Client: The target is the ferritin-like metal-binding protein YciE from Neolewinella: MKNLQGLLEHQLRDLYSAEGQYAEILPKMVAAASDSKLKAMFTDHLKQTKSQQDRVRQLLEDIDVKPGGVKCEAMAGLIKECQGMIDEDTTAAVKDAGLIAEAQRCEHYEISGYGTATKYAMTLGHDDMVEVLDAILDEESRFDEELNDLAIQEINQKAV

The starting minibinder is: SNYEANIVIKIIDITIDIIDELREEIEELDEDEDEEEIEKLEEEIDILRDILIELAELLVELDQ

In silico complex, binder last:
Amino acid sequence: MKNLQGLLEHQLRDLYSAEGQYAEILPKMVAAASDSKLKAMFTDHLKQTKSQQDRVRQLLEDIDVKPGGVKCEAMAGLIKECQGMIDEDTTAAVKDAGLIAEAQRCEHYEISGYGTATKYAMTLGHDDMVEVLDAILDEESRFDEELNDLAIQEINQKAV
Amino acid sequence: SNYEANIVIKIIDITIDIIDELREEIEELDEDEDEEEIEKLEEEIDILRDILIELAELLVELDQ
């Protein structure tokens, strides 16, 4: 790849893969979670994740780039750790706390990725793309904050 | 409720396995020559992801 446009295209294809992988583990995290608020949060985020992948697909189509062909290896590693937490023999409270920790790692990866893609799009003058990416970034930031608050206020105390 | 939830979890796992198989099929195809087939497979994956959402919602209902 020879320019910033190529980097942007790569970031978007990477994020497309990342969102697809995340959408597959979230139903398993819903199943593994015991706290009803946490289950509902993972379920709501599954809906967000599907919508986010659809929006990334549309951004790629708008610039004549096919969404497939890139596997996000970073998300694959994070998903493997999510599965490990699901499979770990723990109390329900420890499981919930661990699932939040794994979900927050995924969120921060996506916050970094969408933040980077947004900056590239800004430099390239893709104003409509910036607006879409900024909305997704806000969704990821809010979910991370909600997970953090649930952990601090309710979940982690139960695991002491 | 646990019996029903366990059935839903098994269906989730099967659905994910099907999605994984479809993704592997897409990886074997040529982005330029097989564009129509890739779109069909992507539509199937999209439907299966909607099913995963419904199954996750059902788990929330069955849990409590």

Consultant: Every structure and outcome here is computed, not measured.

Client: Binder I9, in helix 1, rests against target A31. What would you expect from I9F?

Consultant: Expect weaker binding, likely, so the starting design remains the template, our best so far. F9 still meets A31, where an aromatic ring may fit less comfortably.

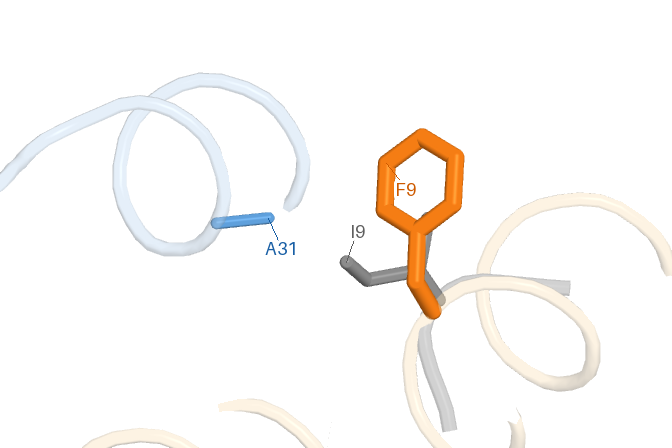
I9F beside target A31, with the old side chain gray, the new one orange and target residues blue. Each close-up shows one of several predicted models, with close polar atoms joined by dashes; the text counts only contacts that most of the models share.

Client: I16, in helix 1, touches target E24 and K28; I53, in helix 2, touches target L46, K47 and K50. Is I16R+I53W an improvement or a regression?

Consultant: A predicted regression. R16 hydrogen-bonds to the target's Q83 and E24 backbone but brings positive charge near K28, while W53 loses K50. Either repulsion or bulk could be responsible.

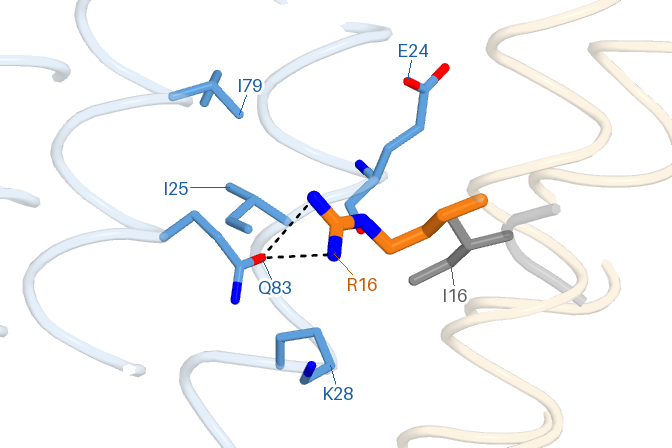
I16R with target E24, I25, K28, I79 and Q83.

Client: R49, in helix 2, lies against target K50 and hydrogen-bonds to Q53. Which binds more strongly, R49H or the template?

Consultant: The variant is predicted to, and becomes the template. H49 nestles against target G20, E24 and K50, hydrogen-bonding to the latter two. Its compact ring can both donate and accept hydrogen bonds, which probably suits a spot between opposite charges.

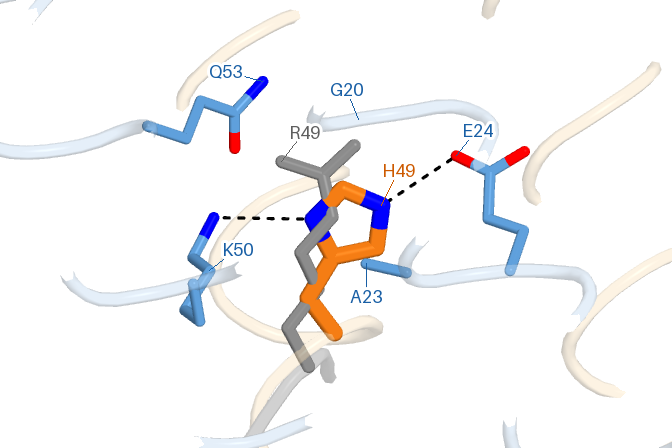
R49H with target G20, A23, E24, K50 and Q53.

Client: E42, in helix 2, hydrogen-bonds to target Y16 and touches G68. How does E42L affect the favorability of binding?

Consultant: It is essentially unaffected in the predictions. L42 only grazes target Y16, P67 and G68, suggesting the lost hydrogen bond matters little. The template keeps E42.

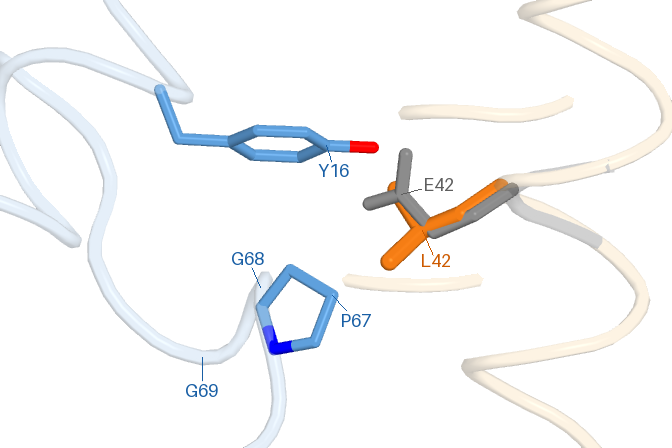
E42L with target Y16, P67, G68 and G69.

Client: E31, in the binder's loop, forms a salt bridge with target R13. Could you tell me whether E31D improves affinity?

Consultant: No, predicted affinity is steady, and E31 stays. The shorter acid makes the same bridge, which probably explains the tie.

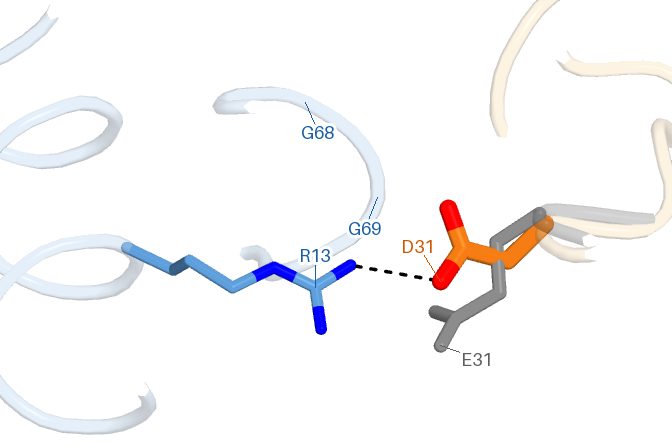
E31D with target R13, G68 and G69.

Client: I26, in helix 1, has no stable target contact; L52, in helix 2, sits against target E24 and P27. What is the expected outcome of I26R+L52Q?

Consultant: Probably greatly diminished binding. R26 reaches the target's P67 backbone and G68, Q52 loses P27, and binder H49 loses its hydrogen bond to target K50. Giving up hydrophobic packing on proline may hurt, though neither substitution is isolated.

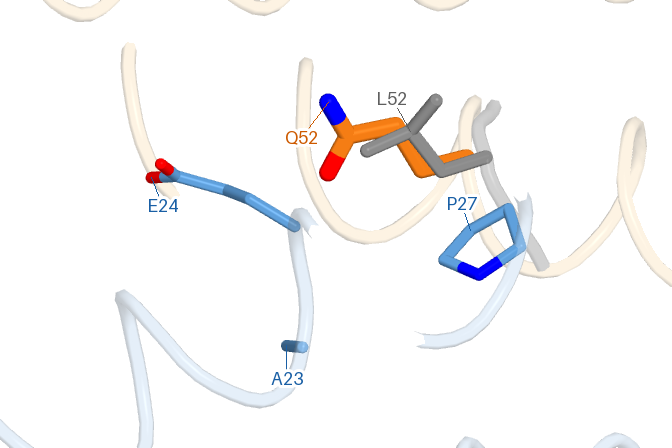
L52Q with target A23, E24 and P27.

Client: V60, in helix 2, leans on target K39 and T43. What would you expect from V60E?

Consultant: Expect far weaker binding. The variant cannot be placed reliably on the target, so its contacts are unknown. Valine presumably covers the nonpolar parts of those side chains, where burying a charge would be costly.

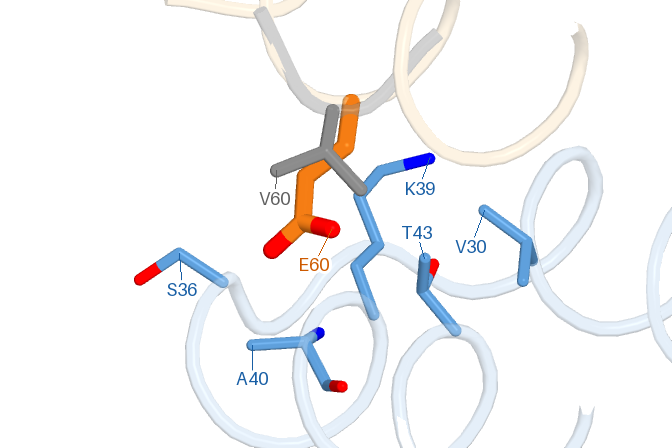
V60E laid onto the template's pose, with target V30, S36, K39, A40 and T43.

Client: In helix 1, I16 now touches target K28, and R23 pairs with target E24. Is I16L+R23K an improvement or a regression?

Consultant: A predicted improvement, and the new template. L16 contacts both E24 and K28, while K23 preserves the salt bridge. Leucine's shape may cover their carbon stems better, but either substitution could supply the gain.

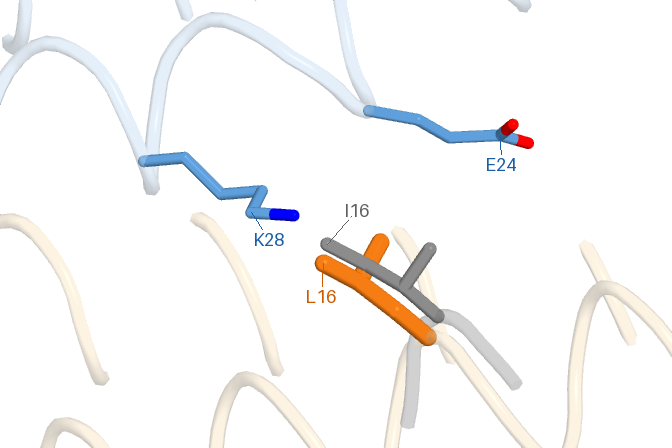
I16L with target E24 and K28.

Client: With binder L16 spanning target E24 and K28, how does L16K rank against the template?

Consultant: The template is predicted to bind far more strongly. No trustworthy bound arrangement emerges for the variant. Lysine probably sacrifices hydrophobic packing and repels K28, echoing the charge conflict with arginine here.

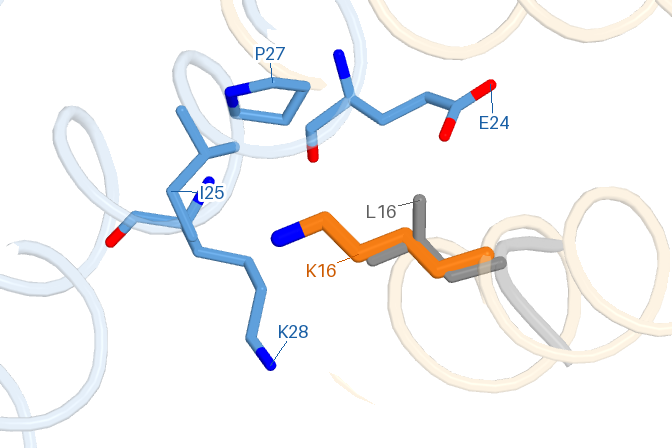
L16K laid onto the template's pose, with target E24, I25, P27 and K28.

Client: In helix 2, E35 forms a salt bridge with target K66, and D46 with target K50 and R57. How does E35S+D46S affect the favorability of binding?

Consultant: As modelled, it hardly moves, so the template stands. S35 just brushes K66, and S46 hydrogen-bonds to K50. Binder D50 gains a bridge to target K50, perhaps offsetting those lost.

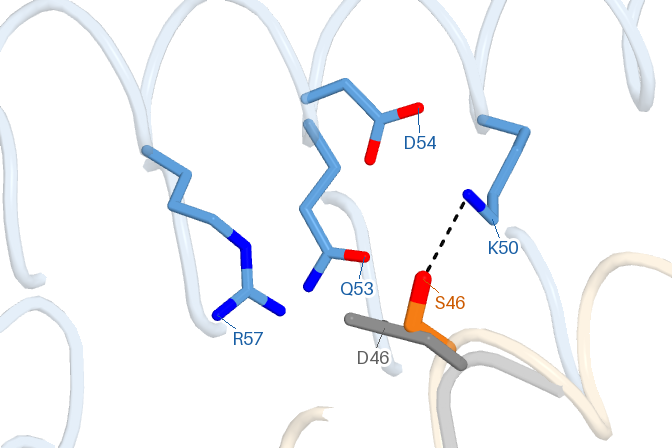
D46S with target K50, Q53, D54 and R57.

Client: Binder E43, in helix 2, has no lasting target contact. Does E43D improve affinity?

Consultant: No, computed affinity holds steady, and E43 stays. D43 also sits clear of the target, so shortening this acid probably changes little.

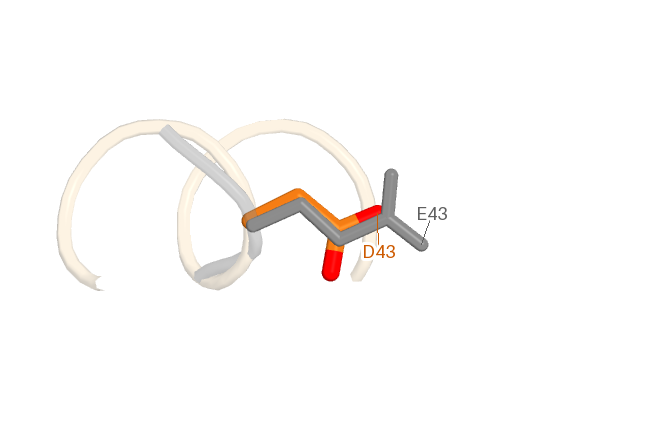
E43D, with no target residue close enough to draw.

Client: I11, in helix 1, lies off the interface; D63, in helix 2, hydrogen-bonds to target S36 and touches K39. What is the expected outcome of I11K+D63A?

Consultant: Probably unchanged binding, so neither is kept. K11 finds no steady partner and A63 still touches K39, suggesting the bond to S36 is dispensable.

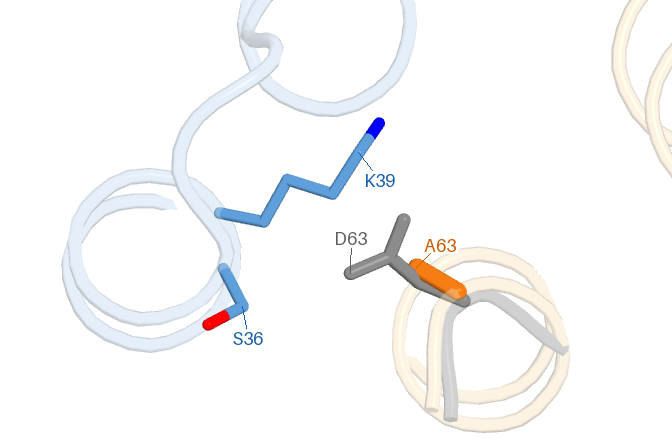
D63A with target S36 and K39.

Client: Binder I47, in helix 2, makes no consistent target contact. What would you expect from I47A?

Consultant: Expect roughly unchanged binding, leaving the template as it is. A47 makes none either, so trimming this side chain apparently costs the interface nothing.

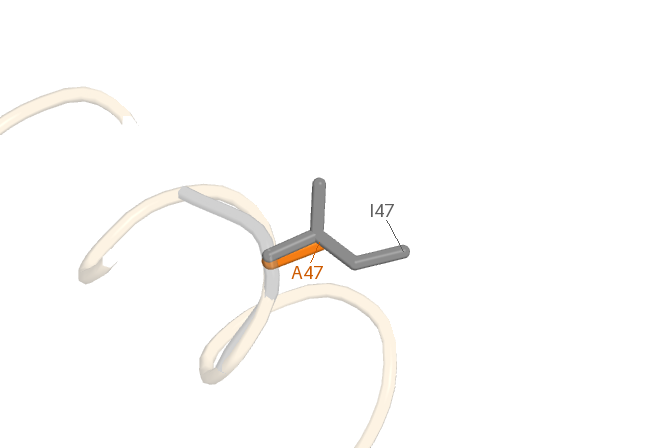
I47A, with no target residue near enough to show.

Client: D13, in helix 1, grazes target K28, while binder I53 rests on target L46, K47 and K50. Is D13E+I53M an improvement or a regression?

Consultant: A large predicted regression. Neither new residue holds a steady target contact. Flexible methionine may fail to reproduce isoleucine's compact packing, though the pair leaves the blame uncertain.

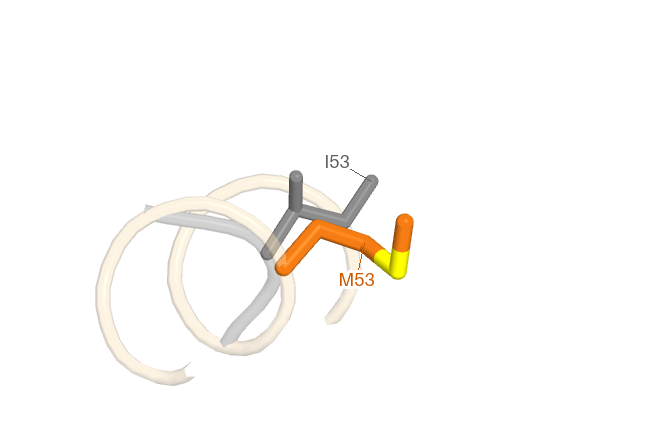
I53M with the old binder laid onto the new pose and no target residue close enough to draw.

Client: Given D13's light touch on target K28, how does D13N rank against the template?

Consultant: They look equivalent in the predictions, so D13 stays. N13 still skims K28, suggesting the charge is unnecessary. Binder E35 also loses its bridge to target K66, at no apparent cost.

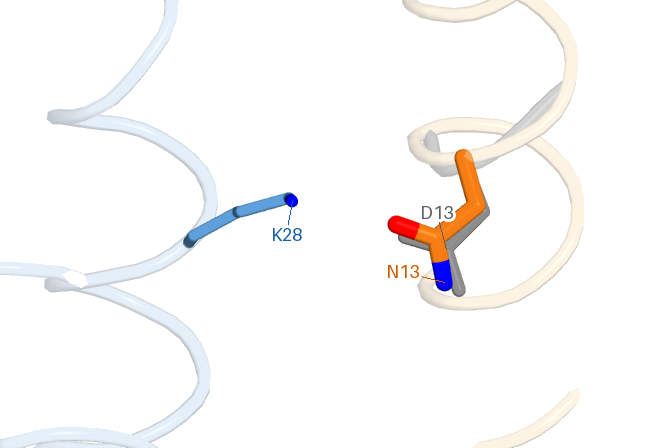
D13N with target K28.

Client: Binder D46 bridges to target K50 and R57. How does D46S alone affect the favorability of binding?

Consultant: It is predicted to stay about level, so D46 remains. S46 hydrogen-bonds to target K50, which again gains a bridge from binder D50 and loses its hydrogen bond with binder H49. This polar network seems able to rearrange.

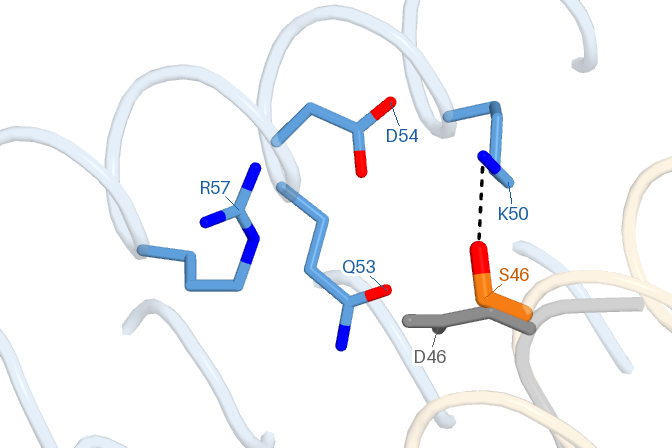
D46S with target K50, Q53, D54 and R57.

Client: Which design is best overall?

Consultant: The one carrying I16L+R23K+R49H, with a confidently modelled interface and far better predicted binding than the start: SNYEANIVIKIIDITLDIIDELKEEIEELDEDEDEEEIEKLEEEIDILHDILIELAELLVELDQ

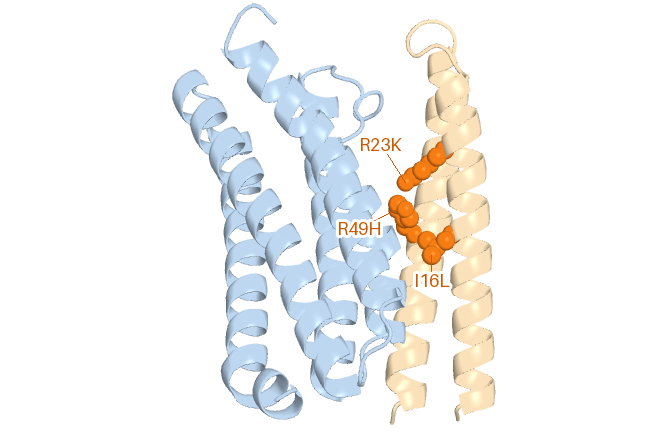
The final complex, target pale blue and binder pale orange, with side chains that differ from the start as orange spheres.

Client: What does this target want from a binder?

Consultant: The predictions favor branched hydrophobic side chains on both binder helices: I9 against target A31, L16 against target E24 and K28, and V60 against target K39 and T43. L52 on target P27 and I53 on target L46, K47 and K50 probably belong with them, though that evidence comes from paired substitutions. Much of this surface looks charged, yet seems to offer its carbon stems for packing.

Among polar residues, the predictions favor histidine at binder position 49, between target E24 and K50, and the best design retains a positive residue at 23 facing E24. The binder's acids at 13, 35, 42, 46 and 63 appear replaceable, and positions 11, 31, 43 and 47 tolerate the substitutions tried. The predictions argue against phenylalanine at 9, positive charge at 16 and negative charge at 60, and more tentatively against a polar residue at 52 or a longer, bulkier one at 53.